Designing a minibinder against a Klebsiella putative phage tail protein

A binder to this putative phage tail protein from Klebsiella had to cover a long helical surface on which hydrophobic side chains lay among glutamines and charged groups. The problem was to bury the nonpolar patches while accommodating their polar neighbors. The starting design was a 68-residue minibinder with two helices.

Target sequence: MQSQLDASDKLNSATQARVKFEQQIADLKSKTQLTADQKSILSRSDEILQAYKQQEALQNSVKTLDDYRKMQEQVKTKDERTNDLLKTRLELLEKAKSNRAT

Starting design: MSMVEKILSVSAEASKAIEEYLRVAERKDQGEDVSDEEVEEAFARLREVLERSKEVAAEVARIIREPA

The two are predicted to dock like this:
């Protein structure tokens, strides 16, 4: 449980930062007077929001890539089990042949 | 370097660049001794990191959309 929360916290950090930034921008937009420096931040706000959204998409892709790896390992494990069953069957057949000579 | 490591590395770098720009811009707004040039340099670094982030995103999109 602790490690699931840690991974979730890392993947949620970009979303939390974007939401915080959106709140900051909304506060600036609600003001009737803005400093030149505040106007400069607002003029770049769309580019910064796009940056956060790009981070969120990349972090979401980590989950997708990890799920893809897990599926590949599942298929590999299934193939390994089938191979083990075939080996066991062949060993039993060889033993049956050898015992028959007795 | 794995694709997940590339994603985490560029995402951390982008987050740091965004935070640095906002911190520098806010310090200037608060009246601290921060030049216009420092603010512009921080934003330029942010844009540079975002270009690398776009390249990583395009690589990931190709992997996900065309599985082997």
């Amino acid at each position: 449980m602790q490690s699931q929360l840690d991974a979730s916290d890392k993947l949620n950090s970009a979303t939390q930062a974007r939401v915080k930034f959106e709140q900051q921008i909304a506060d600036l937009k609600s003001k009737t007077q803005l400093t030149a420096d505040q106007k400069s931040i607002l003029s770049r706000s769309d580019e910064i929001l796009q940056a956060y959204k790009q981070q969120e998409a990349l972090q979401n892709s980590v989950k997708t890539l990890d799920d893809y790896r897990k599926m590949q390992e599942q298929v590999k494990t299934k193939d390994e089990r089938t191979n083990d069953l075939l080996k066991t069957r062949l060993e039993l057949l060889e033993k049956a042949k050898s015992n028959r000579a007795t | 370097m794995s694709m997940v490591e590339k994603i985490l590395s560029v995402s951390a770098e982008a987050s740091k660049a965004i935070e640095e720009y906002l911190r520098v811009a806010e310090r200037k707004d608060q009246g601290e001794d921060v030049s216009d040039e420092e603010v512009e340099e921080a934003f330029a670094r942010l844009r540079e990191v975002l270009e690398r982030s776009k390249e990583v995103a395009a690589e990931v999109a190709r992997i996900i959309r065309e599985p082997a």

All structures and binding changes here were computational predictions, not experimental observations. Each round mutated the parent, meaning the best binder so far, and was compared with it.

In round 1, Leu22Phe in the binder's first helix was predicted to diminish binding. Leu22 had rested against target Phe21, whereas the new ring met target Ser61 and Leu65 in a different pose. The original site may have had too little room for it.

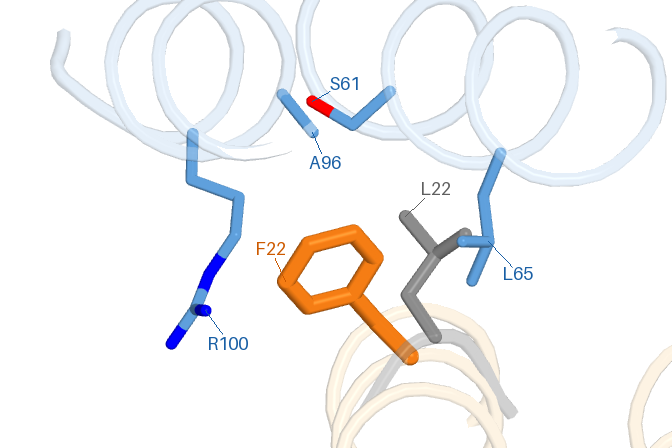
Leu22Phe near target Ser61 and Leu65, with the old binder overlaid on the new pose, the old side chain gray, the new one orange and target residues blue. These views use one predicted model apiece and draw its polar contacts as dashes; some don't hold up in repeat predictions, and the text doesn't count them.

Round 2 combined Ser11Leu, Ala14Tyr and Asp29Thr in the first helix, and the predicted effect was strongly negative. Tyr14 extended the alanine's contact with target Gln55 to Ala51 and Gln54. However, Leu11 could not keep the serine's hydrogen bond to target Gln59, and Thr29 lost the aspartate's bond to target Thr35. These losses may have outweighed the added packing, though no mutation could be singled out.

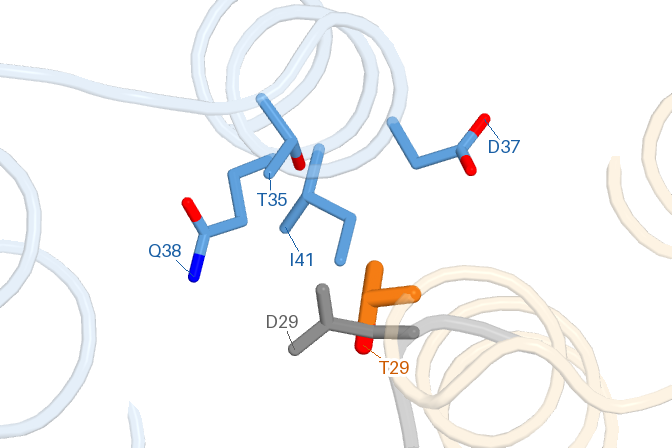
Asp29Thr beside target Thr35, Asp37, Gln38 and Ile41.

In round 3, Ser15Asn, Val60Ala and Ile64Thr were predicted to be tolerated, leaving the parent in place. Asn15 only grazed the target, and position 60 was marginal before and after. Thr64, late in the second helix, kept the isoleucine's contacts with target Thr64 and Leu65, suggesting that this spot did not require a hydrophobic residue.

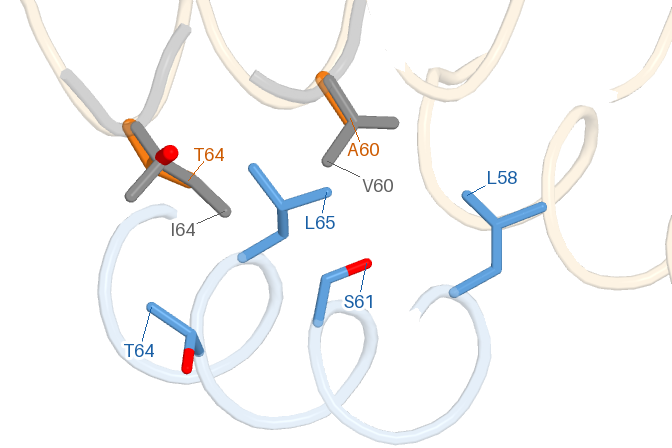
Ile64Thr and Val60Ala with target Leu58, Ser61, Thr64 and Leu65.

In round 4, Ala14Leu was predicted to boost binding, and it became the parent. Alanine had touched only target Gln55, while leucine also reached Ala51 and Gln54. It probably filled spare room between the target's alanine methyl and the nonpolar stems of the glutamines. Binder Val10 and Ser11 also gained contact with target Leu58, while binder Ala57 lost it.

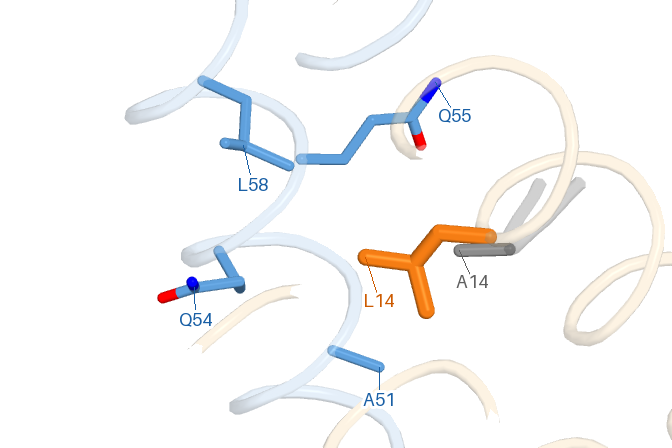
Ala14Leu among target Ala51, Gln54, Gln55 and Leu58.

Round 5 introduced Ser15Gln next door, with a neutral predicted effect, and it was not kept. Serine had only brushed target Gln55, whereas glutamine lay against it and formed a hydrogen bond. That bond may merely have replaced bonds to water.

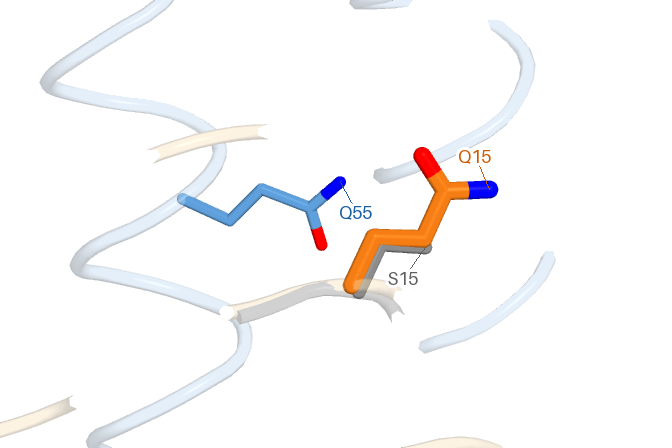
Ser15Gln beside target Gln55.

In round 6, Leu50Pro, Lys54Tyr and Ile63Val in the second helix were predicted to be severely damaging. Leu50 had covered target Gln50, Ala51 and Gln54, and proline abandoned them as the pose shifted. Tyr54 now met target Ser13, and position 63 moved from target Tyr68 to Asp37 and Gln38. Proline, which disrupts helical hydrogen bonding, was a plausible but untested cause.

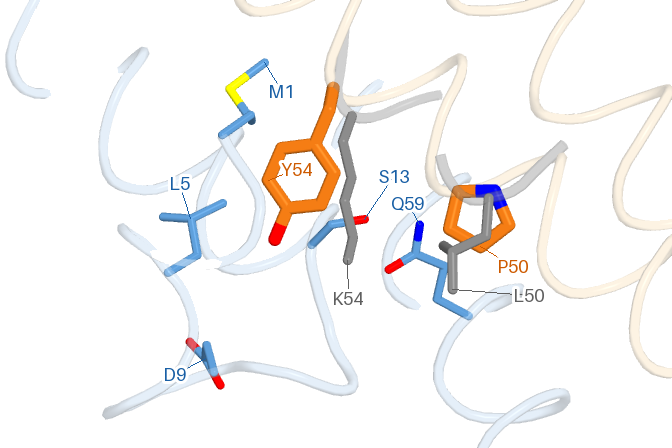
Leu50Pro and Lys54Tyr with target Asp9, Ser13 and Gln59, the old binder overlaid on the new pose.

In round 7, the Leu14Glu variant was predicted to bind far worse. Glutamate retained contact with target Gln55 but let go of Ala51 and Gln54, and binder Val10 and Ser11 left target Leu58. A carboxylate is costly to strip of water, which probably made it a poor fit where leucine had sat.

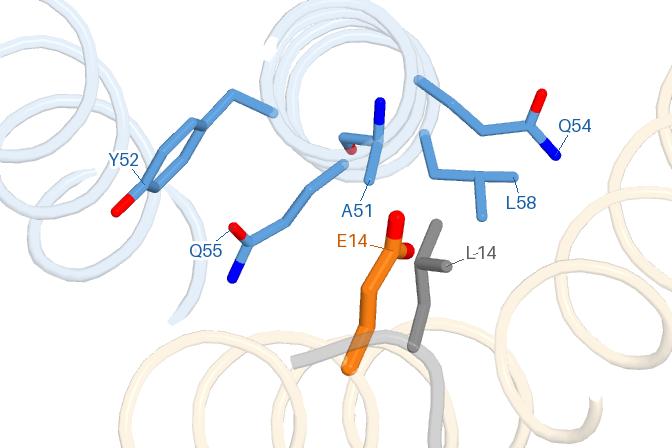
Leu14Glu among target Ala51, Gln54, Gln55 and Leu58.

Round 8 brought Asp29Phe, Leu50Phe and Glu66Lys, which together underperformed in silico. Phe29 lay against target Thr35, Asp37 and Gln38 without the aspartate's hydrogen bond, and Phe50 reached the same residues as leucine. Lys66 lost a backbone hydrogen bond with target Tyr68. The extra aromatic bulk apparently did not make up for the lost bonds.

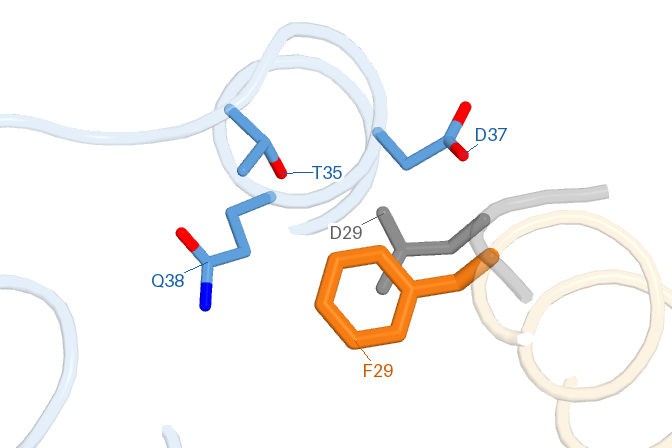
Asp29Phe beside target Thr35, Asp37 and Gln38.

In round 9, Met3Phe, Ala25Leu and Asp29Glu were predicted to diminish binding. Met3 had touched target Leu65, and Ala25 target Ile41, but their replacements made only glancing contacts in a different pose. Glu29 lay far from the aspartate's site and hydrogen-bonded to target Gln72. The larger side chains may not have fitted the original arrangement.

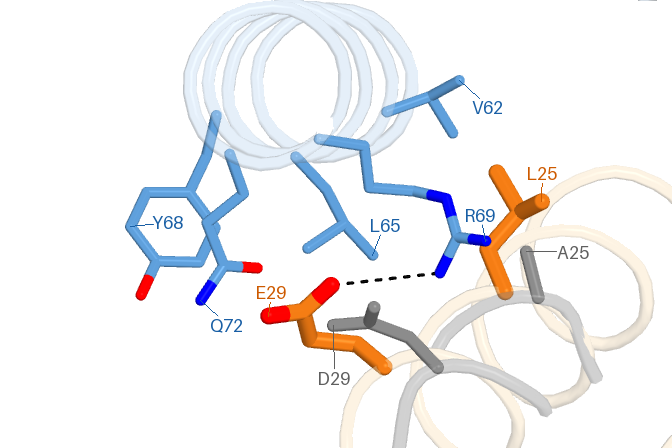
Asp29Glu and Ala25Leu near target Val62, Leu65, Arg69 and Gln72, the old binder overlaid on the new pose.

Round 10 tested Asp29Tyr alone, and the predicted effect was negative. Tyrosine still touched target Asp37 and removed the clash of like charges there, but it lost the hydrogen bond to target Thr35. That bond seemed to be worth more than relief from the repulsion.

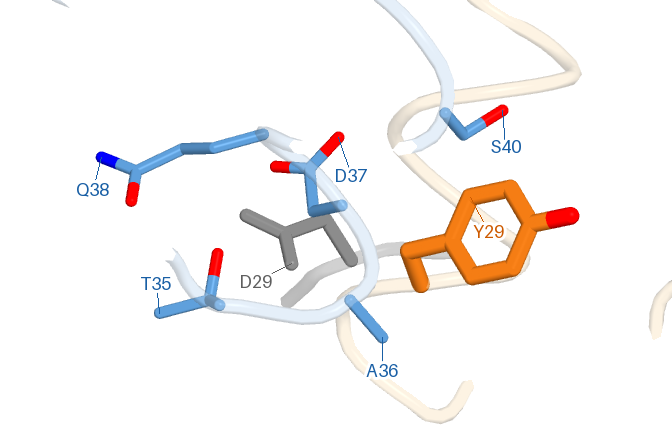
Asp29Tyr near target Thr35, Asp37 and Gln38.

In round 11, Ser11Thr was predicted to be tolerated, and the parent stayed. Serine had leaned on target Leu58 in this parent, while threonine leaned on Gln59. Either small hydroxyl side chain appeared to suit the position.

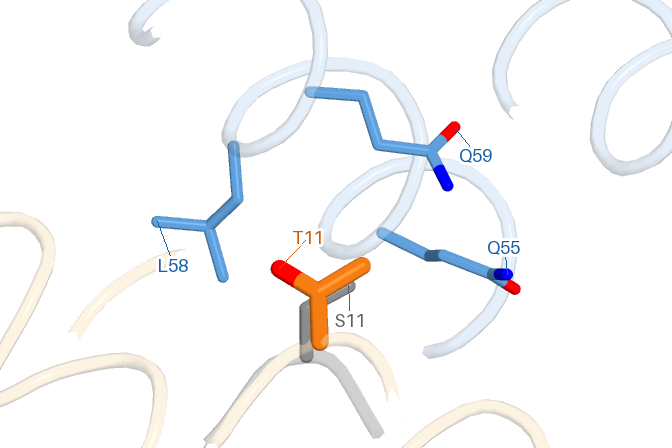
Ser11Thr with target Gln55, Leu58 and Gln59.

In round 12, Lys28Gln, Asp29Glu and Glu66Lys were predicted to be highly damaging. The pose shifted, and none of the new side chains held a steady contact. Gone were the Lys28 salt bridge to target Asp37 and the hydrogen bonds with target Thr35 and Tyr68. Losing polar anchors at both ends of the interface may have loosened it.

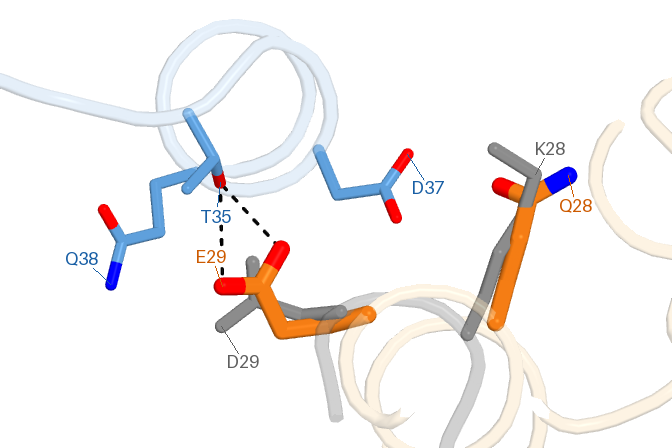
Asp29Glu and Lys28Gln with target Thr35, Asp37 and Gln38.

Round 13 combined Lys28Leu, Lys54Glu and Val60Ser, with little predicted change in binding, and they were not kept. The binder adopted a different pose, without the salt bridge to target Asp37 or the Val60 contact with target Leu65. The new residues only skimmed the target, so the contacts did not explain the even result.

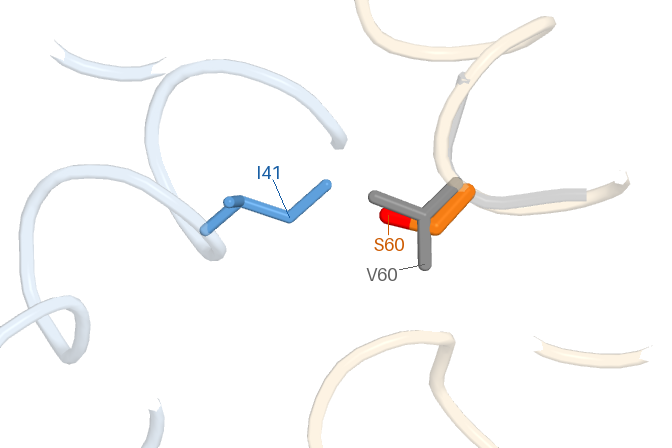
Val60Ser near target Ile41, the old binder overlaid on the new pose.

In round 14, Leu50Val, Lys54Arg and Ile64Lys were predicted to be tolerated, and the parent was retained. Val50 kept target Ala51 while losing Gln50 and Gln54, Arg54 remained peripheral, and Lys64 still touched target Thr64. These second-helix positions seemed to allow some variation in size or polarity.

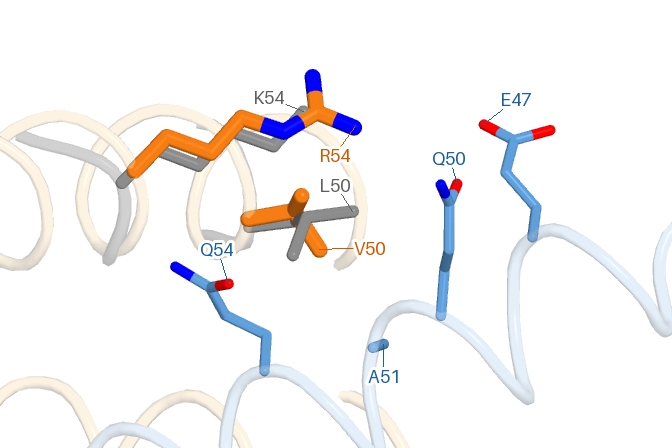
Leu50Val and Lys54Arg with target Glu47, Gln50, Ala51 and Gln54.

In round 15, Phe43Trp, Pro67Asn and Ala68Gln outperformed the parent in silico and were carried forward. Trp43, in the second helix, kept the phenylalanine's contacts with target Arg44 and Glu47 and added Ile48, as might be expected of a broader ring. Pro67 had only grazed target Tyr68, whereas Asn67 nestled against it and formed a hydrogen bond. The terminal Gln68 made no lasting contact. Trp43 and Asn67 were both plausible contributors, but neither was tested alone.

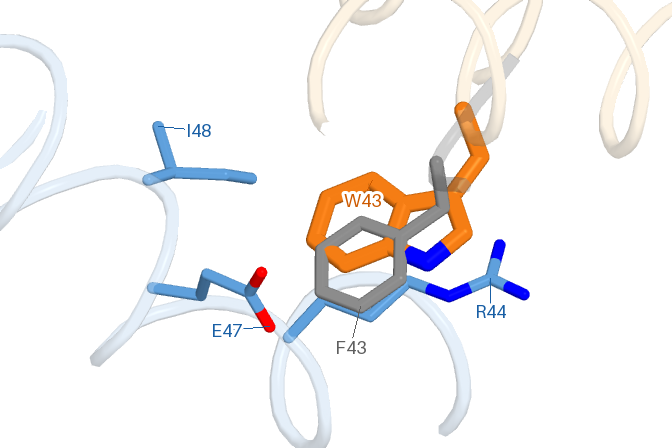
Phe43Trp against target Arg44, Glu47 and Ile48.

In round 16, Ser53Ala had a neutral predicted effect and was not adopted. Serine had hydrogen-bonded to target Gln54, while alanine only brushed Gln54 and Leu58. Its greater helix propensity may have offset the loss, or the bonding may have contributed little.

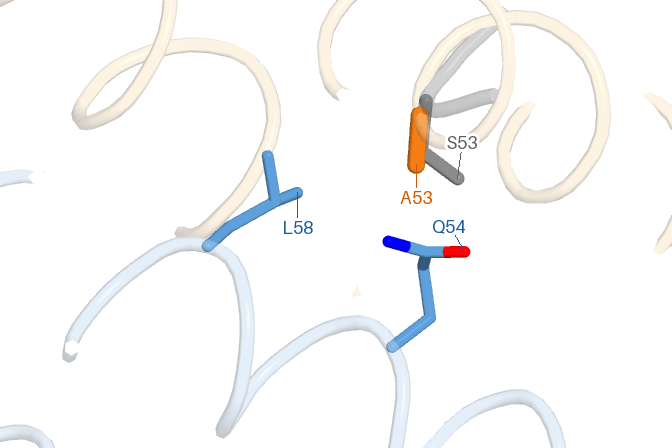
Ser53Ala beside target Gln54 and Leu58.

The best design came from round 15 and carried Ala14Leu, Phe43Trp, Pro67Asn and Ala68Gln. It was predicted to bind far better than the starting design, with a confidently modelled interface.

Final design: MSMVEKILSVSAELSKAIEEYLRVAERKDQGEDVSDEEVEEAWARLREVLERSKEVAAEVARIIRENQ

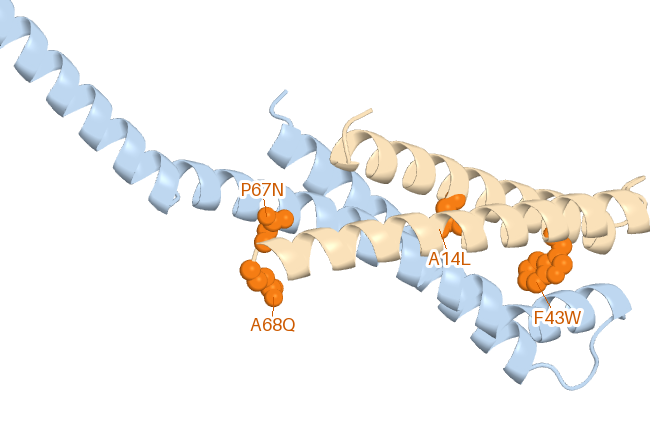
The final complex, with the target pale blue, the binder pale orange and the side chains that differ from the start as orange spheres.

Overall, the predictions favored a hydrophobic center with polar anchors at the ends. The clearest preference was for leucine at binder position 14, against target Ala51, Gln54 and Gln55. Leu22 suited target Phe21, and a small hydroxyl side chain suited position 11. Trp43 over target Arg44, Glu47 and Ile48 was favored in combination with Asn67 at target Tyr68. Binder Ile7, Ile18 and Tyr21, and the salt bridges from binder Glu40 and Arg47, also lined the interface but were never varied.

At one end, the predictions favored keeping Asp29 bonded to target Thr35, with weaker evidence for Lys28 opposite target Asp37. Binder positions 15, 53, 54, 60 and 64 appeared permissive, and an extra hydrogen bond did not guarantee a gain. The changes to avoid, by these predictions, were glutamate at position 14, an aromatic ring at 22 or 29, and probably proline at 50.